Client: The target is an archaeal protein containing a DNA ligase D 3'-phosphoesterase domain, a type of domain that trims the 3' ends of DNA, and its sequence is MKSKFVIHEHFSKRKHFDFRFEVGDHLESYAIPKEFPIDSTKRLAVFVGLRPLSALTFEGIIEEGSYGAGKIVIWDSGDIEFSENTDKKKHFILYGNKIKGEFSMINFKDKNWLLSKKD
The starting binder is a nanobody, numbered here straight along the chain: QVQLQESGGGLVQPGGSLRLSCAASGDFSSIYRVGWYRQAPGHQRELVAVKEPAFPPIYTESVKGRFTISRDNARKMVYLQMNSLKPEDTAVYYCNAETQEISEYSVDIDDYWGQGTQVTVSS
What does the site look like, and how are the swaps judged?

Consultant: It is mostly strands and loops. The target offers a greasy patch (Ala31, Val46, Val48, Ile62), positive side chains (Arg20, Arg51, Lys34, Lys111) and an exposed loop at Ser66 and Tyr67. The nanobody's CDR1 and CDR2 lie over Arg51 and Tyr67, while CDR3 reaches the greasy patch and the lysines. Nothing here has been measured in a lab: the structures are computed, and each effect is called from a prediction model's own score for the interface. Whether any candidate really binds is unknown.

Client: Does S30F + Y105R, in CDR1 and CDR3, disrupt the binder's association with the target?

Consultant: No, predicted association is about the same, so the reference stays. Ser30 only grazes the target's Tyr67, whereas Phe30 packs against it. In exchange, Ile102 loses its packing on Tyr67, and Arg105 gives up Tyr105's contact with Lys34. Arginine and lysine are both positive, which may offset what the new ring adds.

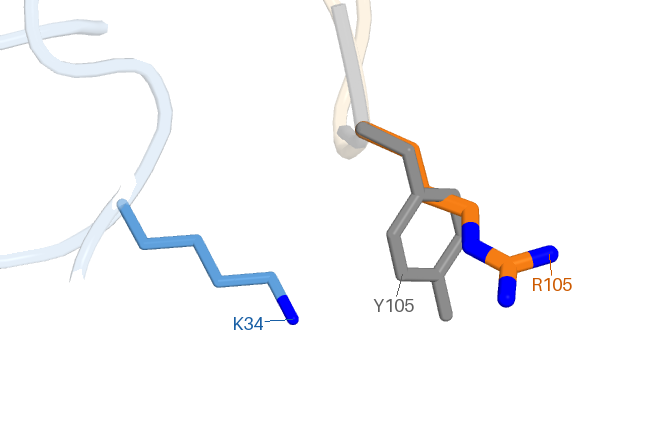
Close-up of Y105R, with the old side chain gray, the new one orange and the target's Lys34 blue. These views use one predicted model apiece and draw its polar contacts as dashes; some don't hold up in repeat predictions, and the text doesn't count them.

Client: How would F28T + E101F + S103W + I109M change the interaction with the target?

Consultant: It likely wouldn't change it, by prediction, and the reference is kept. Phe101 now packs on the target's Tyr67, Trp103 on Arg14, and Met109 on Lys111 as well as Val48. Thr28 loses a faint contact with Gly65. Elsewhere, Ile31 loses its backbone bond to Tyr67, Ile102 its packing there, and Tyr105 its hold on Lys34. The added bulk perhaps only trades some contacts for others.

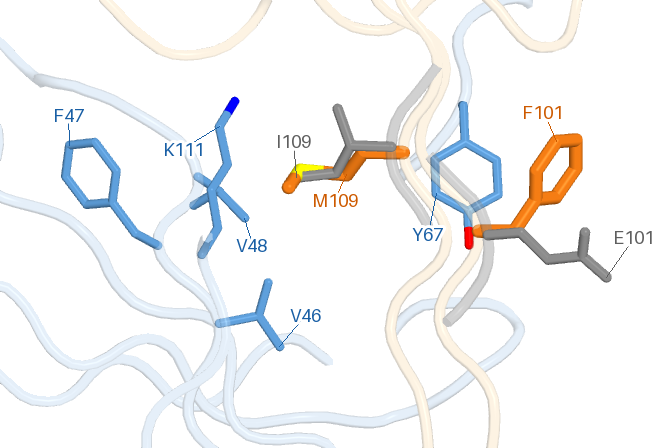
Close-up of I109M and E101F, with the target's Val46, Phe47, Val48, Tyr67 and Lys111.

Client: Characterise the effect of I31V + I58V on binding to the target.

Consultant: Neutral: predicted binding is essentially unaltered, and the reference stands. Val31 keeps the backbone-to-backbone hydrogen bond with the target's Tyr67 that Ile31 makes. In CDR2, Val58 no longer reaches His26, while Asn73 gains a bond to the backbone of Glu64. Valine is only slightly smaller than isoleucine and just as greasy, which probably explains the small effect.

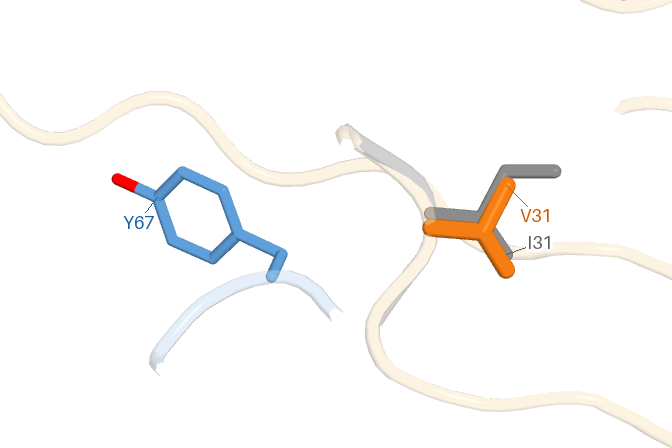
Close-up of I31V beside the target's Tyr67.

Client: Describe the change in predicted affinity resulting from I31P + Y32W + F55L.

Consultant: Predicted affinity holds steady, and the reference doesn't change. Yet several contacts go. Pro31 and Ser29 lack the backbone bonds to the target's Tyr67, Trp32 packs on Tyr67 but drops Tyr32's hydrogen bond to Arg51, and Arg33 loses its bond to the backbone of Val48. Leu55 keeps Phe55's neighbours except Arg20. The contacts don't explain why these losses cost so little.

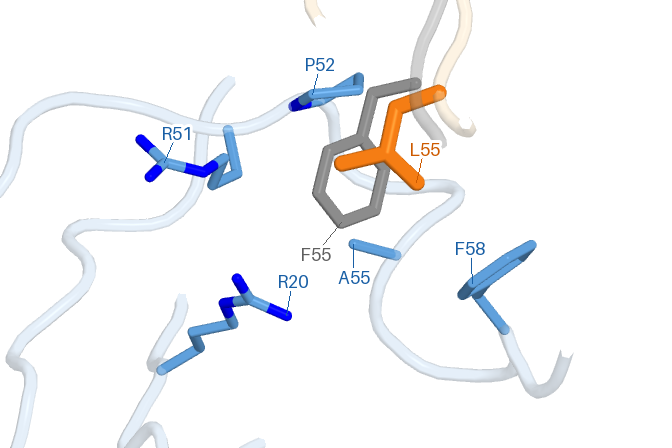
Close-up of F55L, with the target's Arg20, Arg51, Pro52, Ala55 and Phe58.

Client: Can you tell me whether Y32N + R33N, both in CDR1, improves or worsens binding to the target?

Consultant: Improves it, by a large margin in the prediction, so this candidate becomes the new reference. Arg33 bonds to the backbone of the target's Val48 but sits close to Arg51, positive beside positive. Asn33 only grazes both. Asn32 still packs on Tyr67, without Tyr32's bond to Arg51. Gln100 gains a backbone bond to Tyr67, while Ser29 and Ile31 lose theirs. Relief from the like charge is a plausible reason, though the two swaps aren't separated.

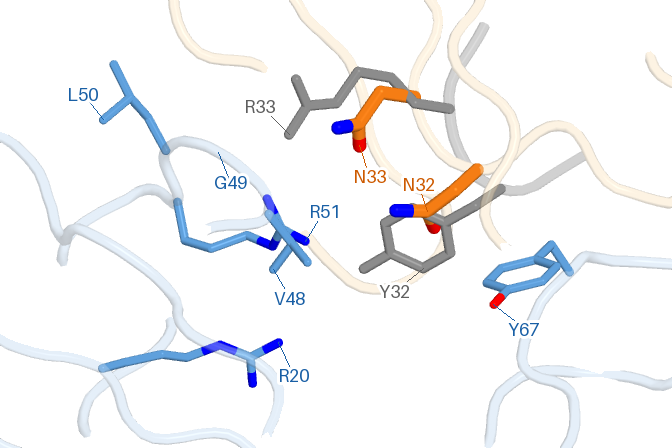
Close-up of R33N and Y32N, with the target's Arg20, Val48, Gly49, Leu50, Arg51 and Tyr67.

Client: Does E52D + S103G, built on that, disrupt the association?

Consultant: No, association is predicted to be promoted, and the pair is carried forward. In the reference, Glu52 packs on the target's Arg51 without a steady salt bridge; Asp52 packs there and forms one. Gly103, like Ser103, only grazes Arg14 and Pro33. Asn33 now bonds to the backbone of Val48, and Pro53 packs on Ile62 and Tyr67. The better-placed negative charge likely helps, although the swaps came together.

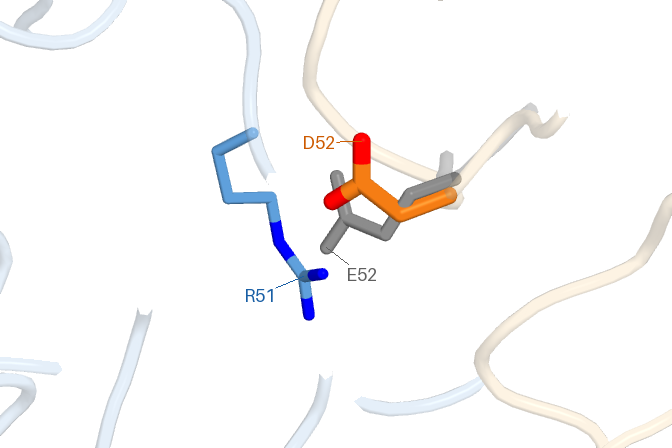
Close-up of E52D facing the target's Arg51.

Client: How would P53N + P57A + I58V, all in CDR2, change the interaction?

Consultant: It would strengthen it, according to the prediction, and this is the new reference. Pro53 packs on the target's Ile62 and Tyr67; Asn53 instead packs on Ser66 and hydrogen-bonds to the backbone of Tyr67. Ala57 grazes Pro52, which Pro57 doesn't reach. Val58 loses His26 but keeps Leu50, Arg51 and Pro52. Lys64 also gains a salt bridge with Asp25. A polar side chain at 53 may suit the exposed loop backbone, but the three swaps share the credit.

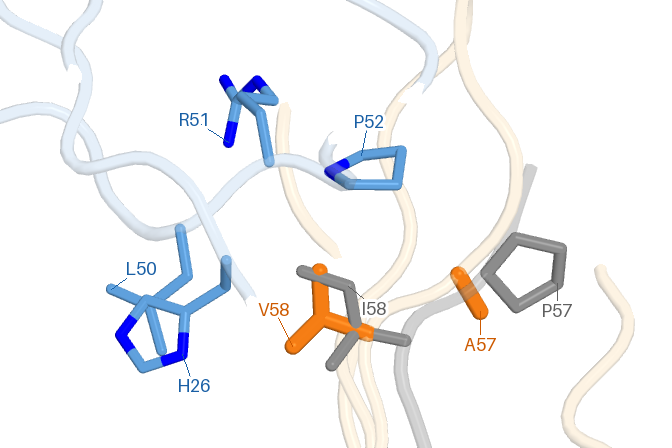
Close-up of I58V and P57A, with the target's His26, Leu50, Arg51 and Pro52.

Client: Characterise the effect of N32K + N33E + N53P + Q100Y on binding.

Consultant: Unfavourable: predicted binding suffers badly, and the reference stays. Glu33 makes a salt bridge with the target's Arg51 but loses Asn33's bonds to Arg51 and the backbone of Val48. Lys32 still packs on Tyr67, now with its charge near Arg51. Pro53 loses the bond to Tyr67's backbone. Tyr100 gives up Gln100's bonds to Tyr67 and gains one to Val48's backbone. Repulsion between Lys32 and Arg51 may contribute, but no single swap can be blamed.

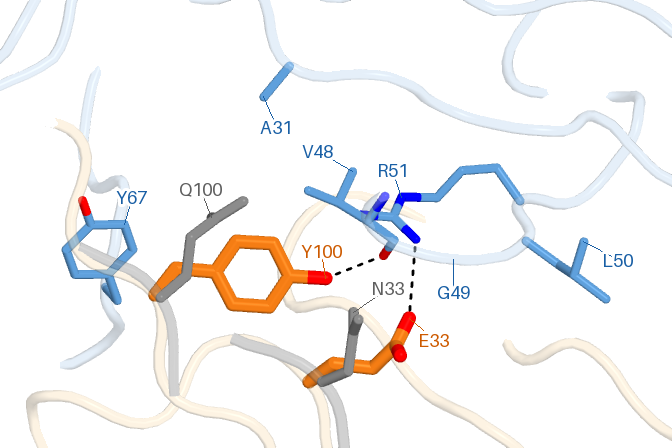
Close-up of Q100Y and N33E, with the target's Ala31, Val48, Gly49, Leu50, Arg51 and Tyr67.

Client: Describe the change in predicted affinity resulting from I31Q + D52Q + Y105W.

Consultant: Predicted affinity falls a long way, so the reference is unchanged. Gln52 still packs on and hydrogen-bonds to the target's Arg51, but Asp52's salt bridge is gone. Asn33 also loses its bonds to Arg51 and Val48's backbone. Gln31 now packs on Gly65, and Trp105 packs on Lys34 much as Tyr105 does. Losing the negative charge opposite Arg51 is a likely factor, not an isolated one.

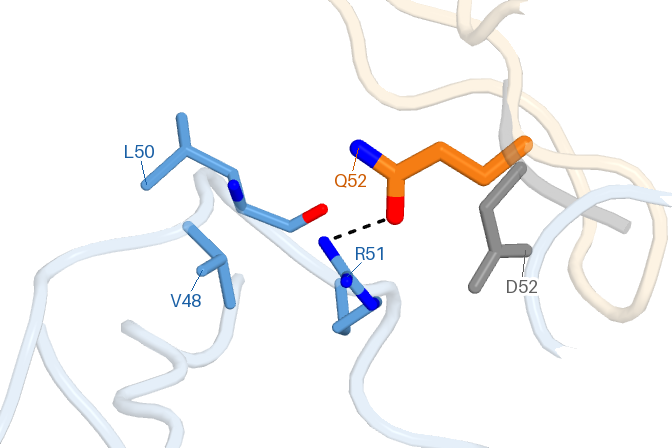
Close-up of D52Q, with the target's Val48, Leu50 and Arg51.

Client: Can you tell me whether F55L + E101V + D111G improves or worsens binding?

Consultant: Neither; it looks neutral in the prediction, and the reference holds. Leu55 again loses only Arg20 among Phe55's target contacts. Val101 grazes Tyr67 as Glu101 does. Gly111 gives up Asp111's salt bridge with the target's Lys111, and Ile102 loses a backbone bond to Arg14. The contacts don't show why losing that salt bridge makes so little difference.

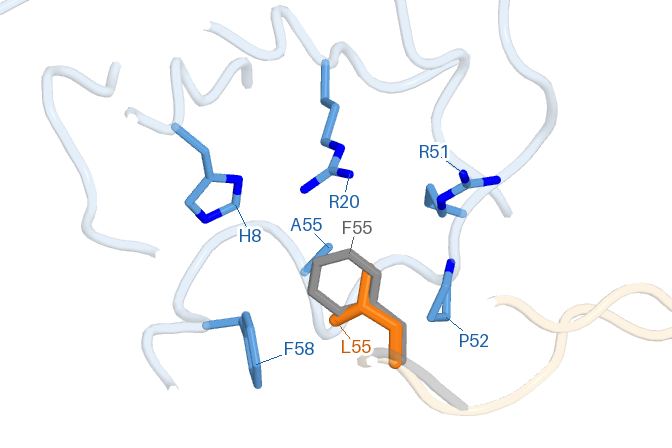
Close-up of F55L, with the target's His8, Arg20, Arg51, Pro52, Ala55 and Phe58.

Client: Does Y105D + I109L + D110E + D111E, all in CDR3, disrupt the association?

Consultant: No, the prediction has association promoted, and this candidate becomes the reference. Tyr105 packs on the target's Lys34; Asp105 forms a salt bridge with it, though Glu104 loses its own. Leu109 keeps Ile109's packing on Val48 and Lys111 and adds Val46. Position 110 touches nothing steadily before or after, and Glu111 lacks Asp111's salt bridge with Lys111. Greasy Leu109 against the valines may help, but four swaps arrive together.

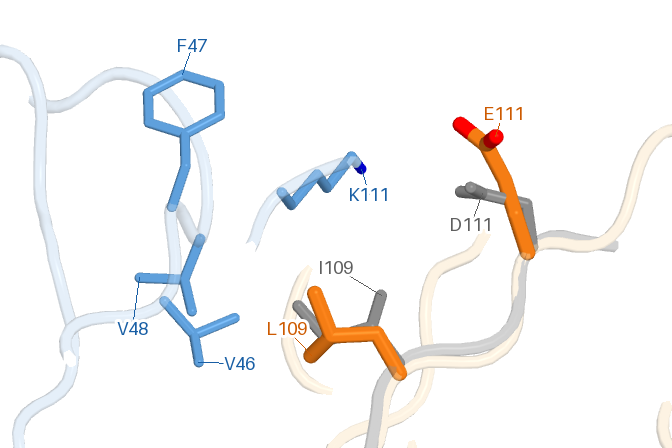
Close-up of I109L and D111E, with the target's Val46, Phe47, Val48 and Lys111.

Client: How would S30A + A54W + E98W + I102S change the interaction?

Consultant: It would weaken it greatly, the prediction says, so the reference remains. Trp54 gains a wide set of target contacts, including His10, Phe58, Ile62 and Ile72, where Ala54 touches only Ile62. Trp98 packs on Phe47, Val48, Gly49 and Lys111 but loses Glu98's salt bridge with Lys111. Ser102 swaps Ile102's packing on Arg14 and His16 for a bond to Tyr67. Ala30 changes little. The gained contacts don't account for the drop; fitting such bulk at 54 may carry a cost.

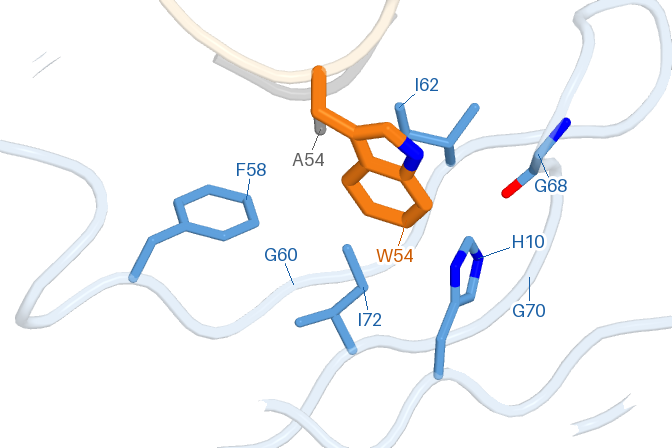
Close-up of A54W, with the target's His10, Phe58, Gly60, Ile62, Gly68, Gly70 and Ile72.

Client: Characterise the effect of N32Y + N33R + N53P + A57P, which puts the starting residues back at four positions.

Consultant: Unfavourable: predicted binding suffers heavily, and the reference stays. Tyr32 regains its bond to the target's Arg51, and Ser29 and Ile31 regain backbone bonds to Tyr67. But Arg33 brings a like charge close to Arg51 in place of Asn33's two hydrogen bonds, Pro53 loses the bond to Tyr67's backbone, and Pro57 no longer grazes Pro52. Charge repulsion at 33 again fits, without proving which swap matters most.

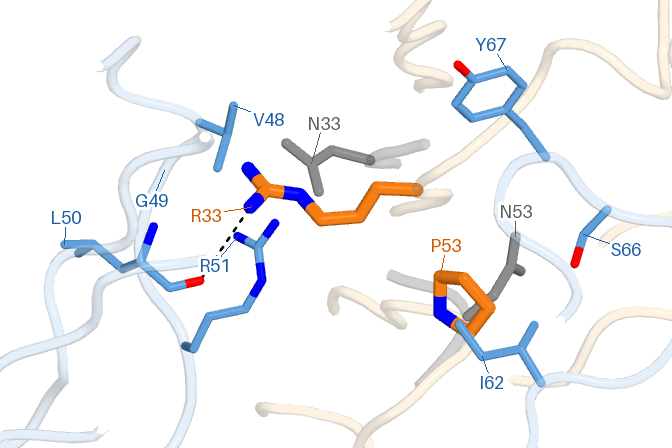
Close-up of N33R and N53P, with the target's Val48, Gly49, Leu50, Arg51, Ile62, Ser66 and Tyr67.

Client: Describe the change in predicted affinity resulting from N33L + I102L + E104T + S106G.

Consultant: Predicted affinity falls sharply, and the reference is kept. Leu33 only grazes the target's Val48, Gly49 and Arg51, without Asn33's hydrogen bonds. Leu102 still packs on Arg14 and His16 and adds a backbone bond to Arg14. Thr104 and Gly106 touch the target as lightly as Glu104 and Ser106 do. Leucine's inability to hydrogen-bond through its side chain is the likeliest reason, though the swaps aren't tested apart.

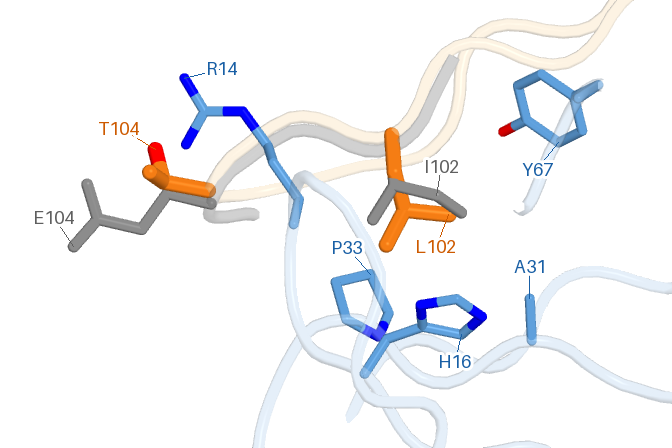
Close-up of I102L and E104T, with the target's Arg14, His16, Ala31, Pro33 and Tyr67.

Client: Can you tell me whether D52N + N53F + A57Q + S106T improves or worsens binding?

Consultant: Worsens it, by a large predicted margin, and the reference stands. Asn52 packs on the target's Arg51 but cannot form Asp52's salt bridge. Phe53 packs on His10, Ile62, Tyr67 and Gly68 yet loses Asn53's bond to Tyr67's backbone. Asn33 loses its bond to Arg51 too. Gln57 and Thr106 hardly alter their light contacts. The missing charge at 52 is a reasonable suspect, with Phe53 not ruled out.

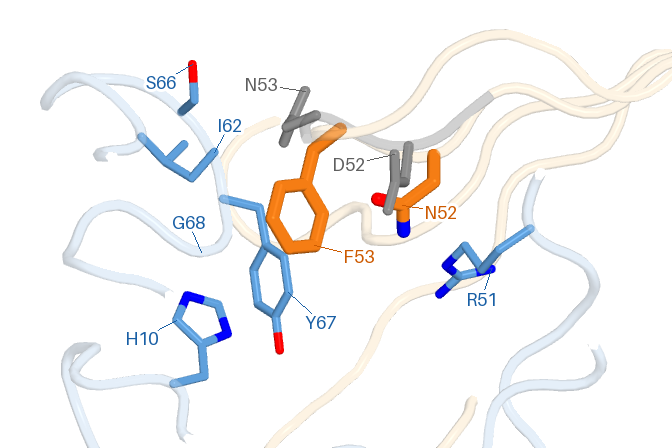
Close-up of N53F and D52N, with the target's His10, Arg51, Ile62, Ser66, Tyr67 and Gly68.

Client: Which candidate comes out on top?

Consultant: The one from Y105D + I109L + D110E + D111E, which also carries the earlier gains in CDR1, CDR2 and at Gly103. It is predicted to be far better than the start: QVQLQESGGGLVQPGGSLRLSCAASGDFSSINNVGWYRQAPGHQRELVAVKDNAFPAVYTESVKGRFTISRDNARKMVYLQMNSLKPEDTAVYYCNAETQEIGEDSVDLEEYWGQGTQVTVSS

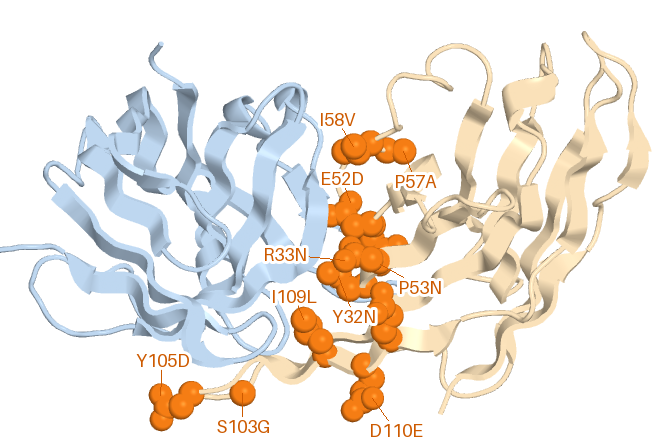
The whole final complex, target pale blue and binder pale orange, with side chains that differ from the start as orange spheres.

Client: So what does this target want from a binder?

Consultant: The predictions favor a small polar residue at 33: Asn33 bonds to the target's Arg51 and Val48's backbone, and candidates with Arg, Glu or Leu there all fare far worse. They favor Asp at 52 to pair with Arg51; both candidates that remove its charge drop sharply. At 53, Asn suits the Tyr67 backbone better than Pro or Phe seem to. Those swaps always came with others, so the lessons are likely, not settled.

In CDR3, greasy Val107 and Leu109 cover Ala31, Val46 and Val48, Ile102 packs on Arg14 and His16, and acids at 98 and 105 pair with Lys111 and Lys34. Some positions look tolerant: Leu replaces Phe55 in two neutral candidates, and the acid at 111 seems dispensable. What to avoid is positive charge beside Arg51, and trading a polar or charged partner for sheer bulk: extra contacts alone don't predict a better candidate here.